Side-chain recognition between a minibinder and a DksA/TraR zinc finger protein

A protein surface that mixes carboxylates with small nonpolar patches sets a binder two tasks at once: covering the hydrocarbon, and leaving each nearby charge with either water or a polar partner. The target here, a DksA/TraR C4-type zinc finger domain-containing protein from Pseudoalteromonas, presented such a surface across its helices and a cysteine-bearing loop.

Target sequence: MNENLLNQCQLKLADELAHIRVSFIEDLKTNSNPVTSQLAEMLEQTSPADWIDSIDDKICPSQFPNYTRLVQIEAAMCQIDIGQFGFCCDCEKEIEVELLNQDPTTQRCKSCQSKALQKL

Starting design, a minibinder of 67 residues: MSIEELEIIVNTLRGLMQGIQLALMFMPDLGLTRADREALKAEFIALKPILDVYKAEFEAKERARNN

All structures and changes in binding described here were computed from modelled complexes, and none was measured.

The binder faced the target with two helices. Each candidate made one swap in the running best, which at first was the starting design.

1. F44->L was predicted to bind worse. On the binder's second helix, the phenylalanine had rested against target I82 and Q84. Leucine is also nonpolar but has a smaller surface and no flat ring, which may have mattered here. The candidate could not be placed reliably on the target, so its contacts were unknown, and F44 stayed.

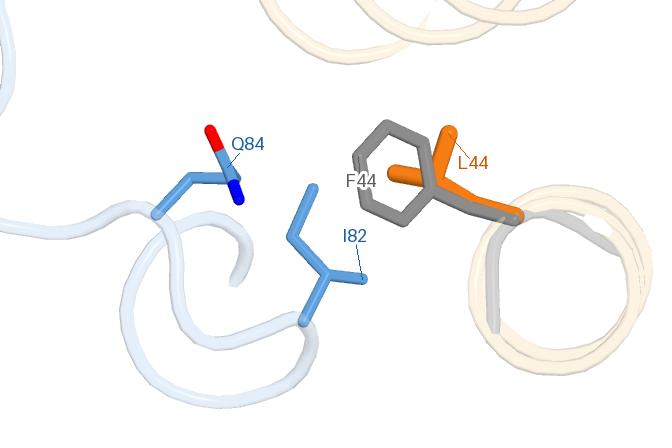
F44->L is laid onto the earlier design's pose, with the old side chain in gray, the new one in orange and target I82 and Q84 in blue. Each close-up shows one of several predicted models, with close polar atoms joined by dashes; the description keeps to bonds found in a majority of the models.

2. With F44->V, predicted affinity was lower. Valine is shorter still and probably could not cover target I82 and Q84 as the ring had, although the modelled complex was too uncertain to confirm this. The swap was set aside.

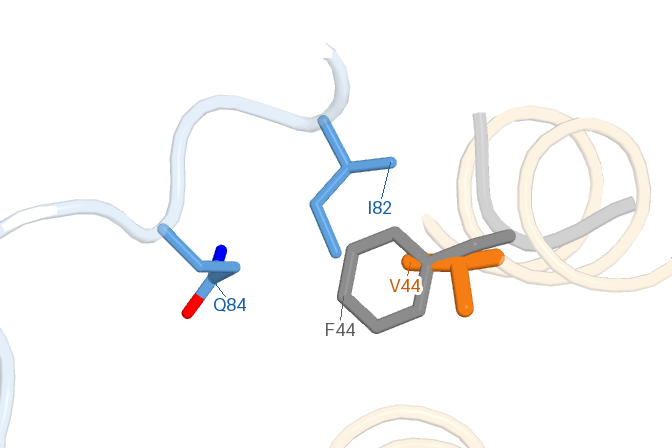
F44->V is shown beside target I82 and Q84.

3. R37->E left predicted binding about the same. The arginine, on the second helix, had formed a salt bridge with target D53, whereas glutamate only grazed target C78. Binder R34 also lost its bridge to target D50, and binder M27 its contact with target E74, while binder L24 settled against target C78. That new packing may have offered some compensation, but the contacts did not fully explain why a charge reversal was tolerated. R37 was retained.

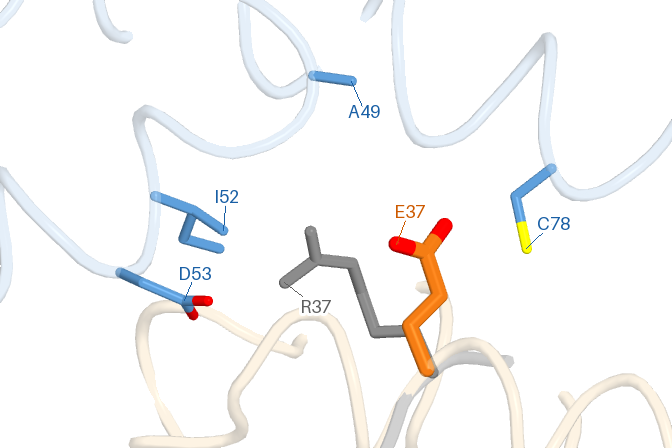
R37->E is shown with target A49, I52, D53 and C78.

4. L32->S was expected neither to help nor to hurt. In the loop between the binder's helices, leucine and serine alike made only glancing contact with target D53, so there was apparently little to gain or lose. The running best was unchanged.

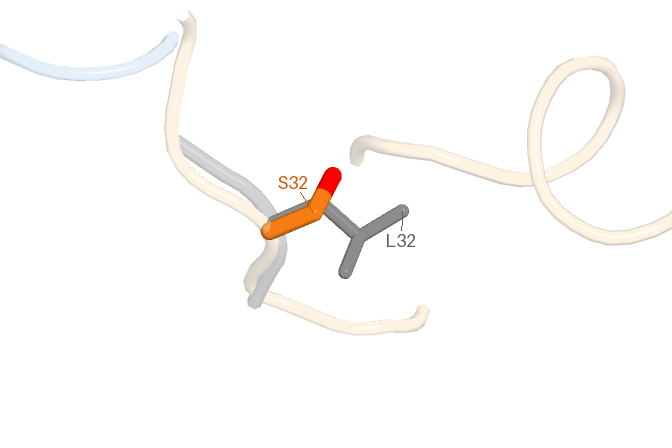
L32->S is shown with no target residue close enough to be drawn.

5. F44->I was predicted to impair binding severely and was dropped. No dependable structure emerged to show what became of the contacts with target I82 and Q84. The losses with leucine, valine and isoleucine together suggested that the ring's size or shape mattered beyond hydrophobicity, though why isoleucine fared worst remained unexplained.

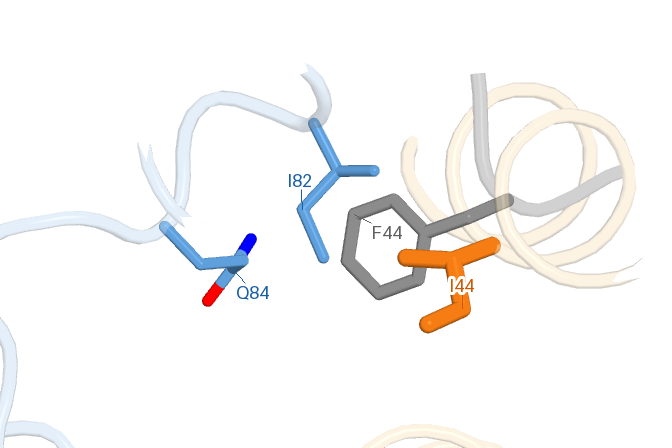
F44->I is shown next to target I82 and Q84.

6. L24->R was expected to hurt binding. This first-helix leucine had lightly brushed target A75, Q79 and I82. A long, charged side chain may have been hard to accommodate in that partly nonpolar setting, but the candidate's position on the target was unresolved. Leucine remained.

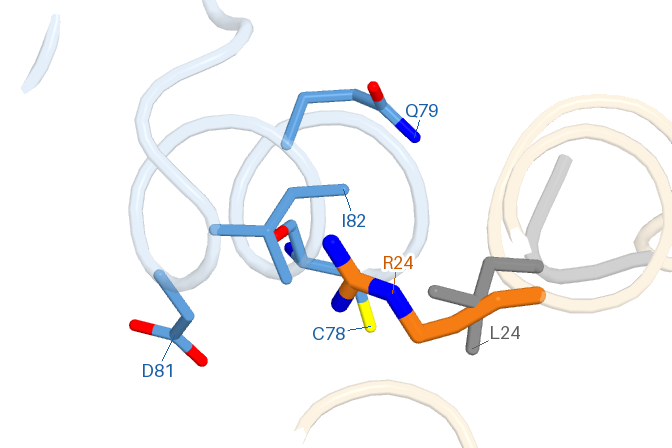
L24->R is laid onto the earlier design's pose near target C78, Q79, D81 and I82.

7. For K41->Q, predicted affinity was far lower. The second-helix lysine had done two jobs, lying against target C78, D81 and I82 while its amino group formed a salt bridge with D81. Glutamine is shorter and neutral, so losing the ion pair was a plausible cause, though there was no trustworthy model in which to check it. K41 was kept.

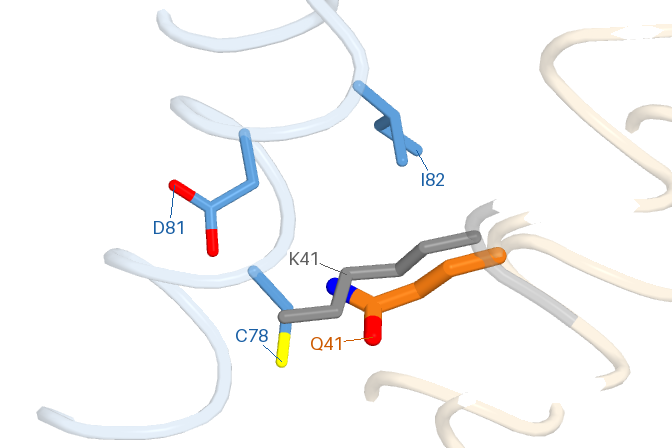
K41->Q is shown with target C78, D81 and I82.

8. M27->V made no clear difference to predicted affinity. The first-helix methionine had lain against target E74 and A75, while the shorter valine only skimmed target I52. That packing was apparently dispensable in this design, but with nothing gained, M27 stayed.

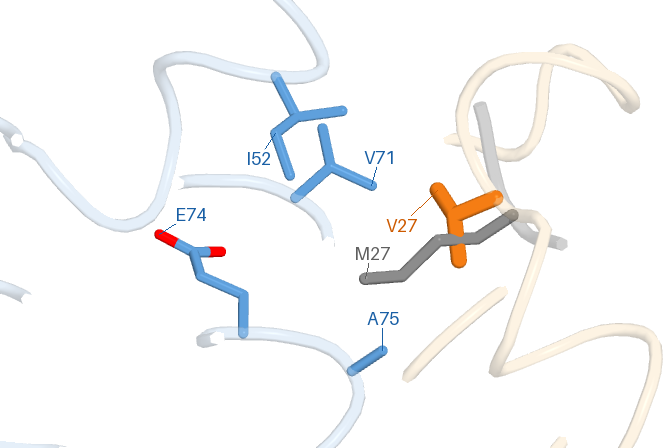
M27->V is shown with target I52, V71, E74 and A75.

9. R37->P was predicted to bind much worse and was discarded. Proline could not reproduce the salt bridge to target D53, but glutamate had given up that bridge without evident cost. The likelier cause was distortion of the second helix, since proline lacks the amide hydrogen needed for helical hydrogen bonding. The complex was too poorly defined to show this directly.

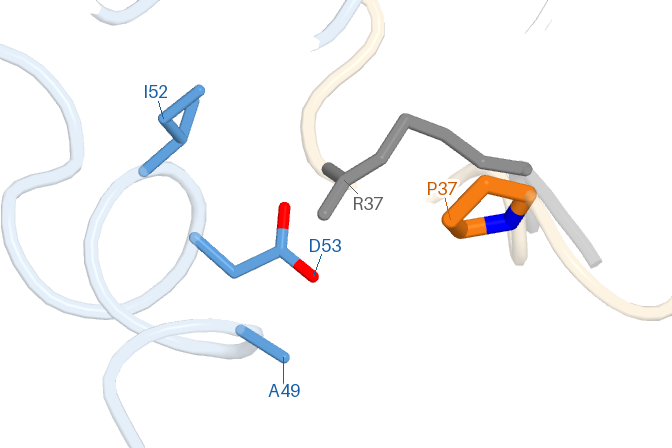
R37->P is shown near target A49, I52 and D53.

10. K41->W was expected to hurt binding greatly. Tryptophan offers no positive charge to target D81, and its rigid rings may have fitted poorly where the slender lysine had lain against target C78 and I82. Without a reliable placement of the candidate, both explanations were tentative. Lysine was retained.

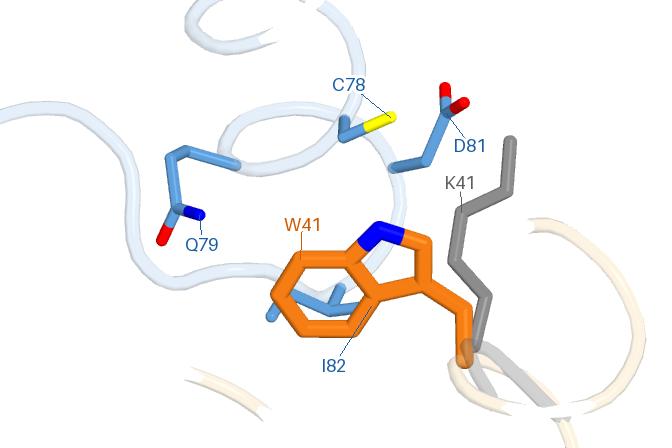
K41->W is laid onto the earlier design's pose beside target C78, Q79, D81 and I82.

11. L51->Y was predicted to improve binding and became the running best. This second-helix leucine had made no consistent contact with the target, whereas tyrosine just reached target E92. On the first helix, binder R14 also came to rest against E92. Because the tyrosine's own contact was slight, the benefit may have come partly from this second approach to the target's loop.

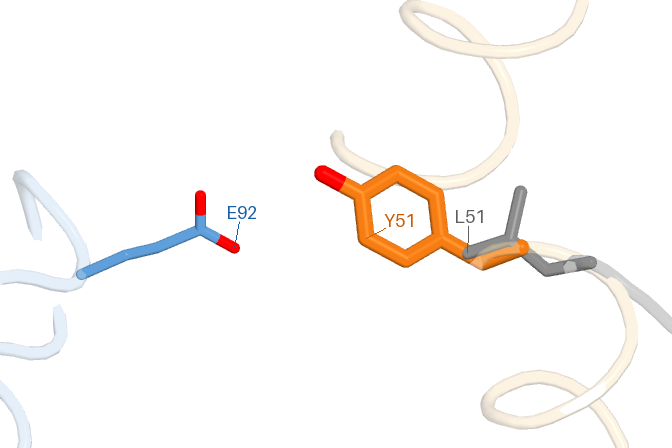
L51->Y is shown with target E92.

12. With P28->A, predicted affinity was higher, and the swap was carried forward alongside Y51. In the running best, this first-helix proline had touched target I52 and V71, and alanine kept only the V71 contact. The contacts therefore did not account for the gain. Alanine restores a backbone amide hydrogen and suits helices well, so a more favorable local backbone was one possible reason.

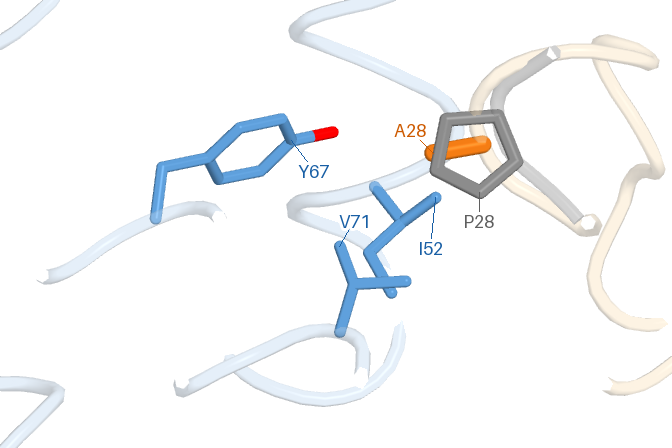
P28->A is shown with target I52, Y67 and V71.

13. L22->Y was predicted to bind better. The first-helix leucine had had no regular partner on the target, but tyrosine lay against target C89 and formed a hydrogen bond with target D90. A longer side chain ending in a hydroxyl seemed well suited to reaching this acidic loop. Y22 joined the running best.

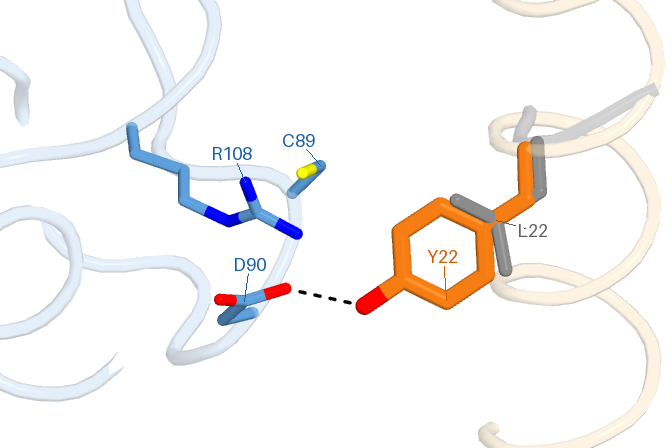
L22->Y is shown with target C89, D90 and R108.

14. M25->R was predicted to impair binding sharply. On the first helix, arginine kept the methionine's contact with target Q107 but brought a positive charge close to target R108. Binder R14 also lost its hydrogen bond to the backbone of target C89, along with its packing and salt bridge at target E92. Repulsion between the like charges may have unsettled this whole part of the interface. The swap was rejected.

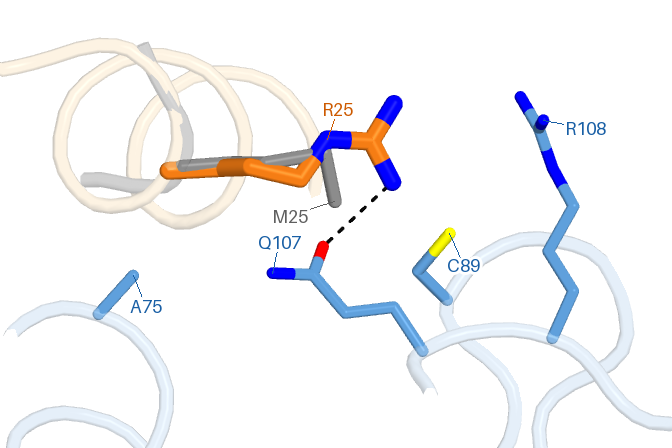
M25->R is shown with target A75, C89, Q107 and R108.

15. K41->Q, now made in the design carrying Y22, A28 and Y51, was again expected to hurt, though by less than before. This time the contacts could be read: glutamine still lay against target C78 and I82, but a hydrogen bond replaced the salt bridge and packing at target D81. A neutral partner thus appeared to be an incomplete substitute for a cation, and K41 stayed.

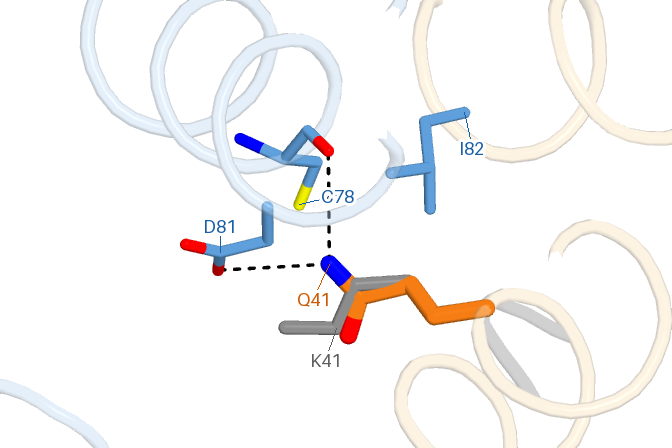
K41->Q is shown in the later design with target C78, D81 and I82.

16. M25->E was expected to help binding and was adopted. Glutamate preserved the contact with target Q107 and added a salt bridge to target R108, although binder Y22 lost its packing against target C89. Since methionine, arginine and glutamate all touched Q107, the charge presented to R108 was the likeliest reason for their different outcomes.

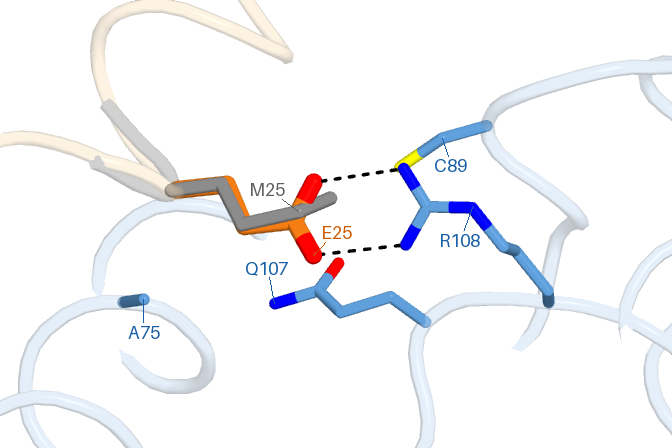
M25->E is shown with target A75, C89, Q107 and R108.

The best design overall combined L22->Y + M25->E + P28->A + L51->Y. Its predicted affinity was far higher than that of the start, and its interface was modelled with confidence.

Final design: MSIEELEIIVNTLRGLMQGIQYALEFMADLGLTRADREALKAEFIALKPIYDVYKAEFEAKERARNN

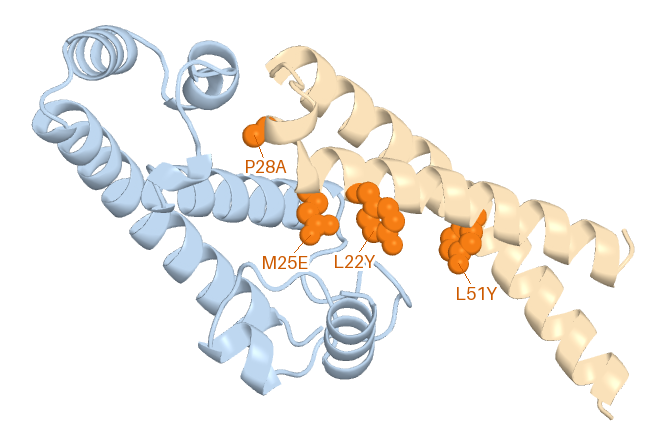
The final complex is shown with the target in pale blue, the binder in pale orange and the side chains that differ from the start as orange spheres.

Against this target, the predictions favored an aromatic ring at binder position 44, over target I82 and Q84, and a slender cation at position 41, paired with target D81. Every replacement tried at either position lowered predicted affinity. Nearby, nonpolar binder L24 and I45 covered target C78 and I82, and alanine was preferred to proline at position 28, against target V71.

At the target's loops, the predictions favored matched polar partners: glutamate at binder position 25 for target R108, and tyrosines at 22 and 51, which in the final model formed hydrogen bonds with target D90 and E92 respectively. Binder R14 and K55 also formed salt bridges with E92, while binder Q18 hydrogen-bonded to the loop's backbone and Q21 to target Q79, though none of these was varied. Binder positions 27, 32 and 37 each tolerated a swap. The changes to avoid, by these predictions, were smaller aliphatic residues at 44, loss of the positive charge at 41, arginine at 24 or 25, and proline within the second helix at 37.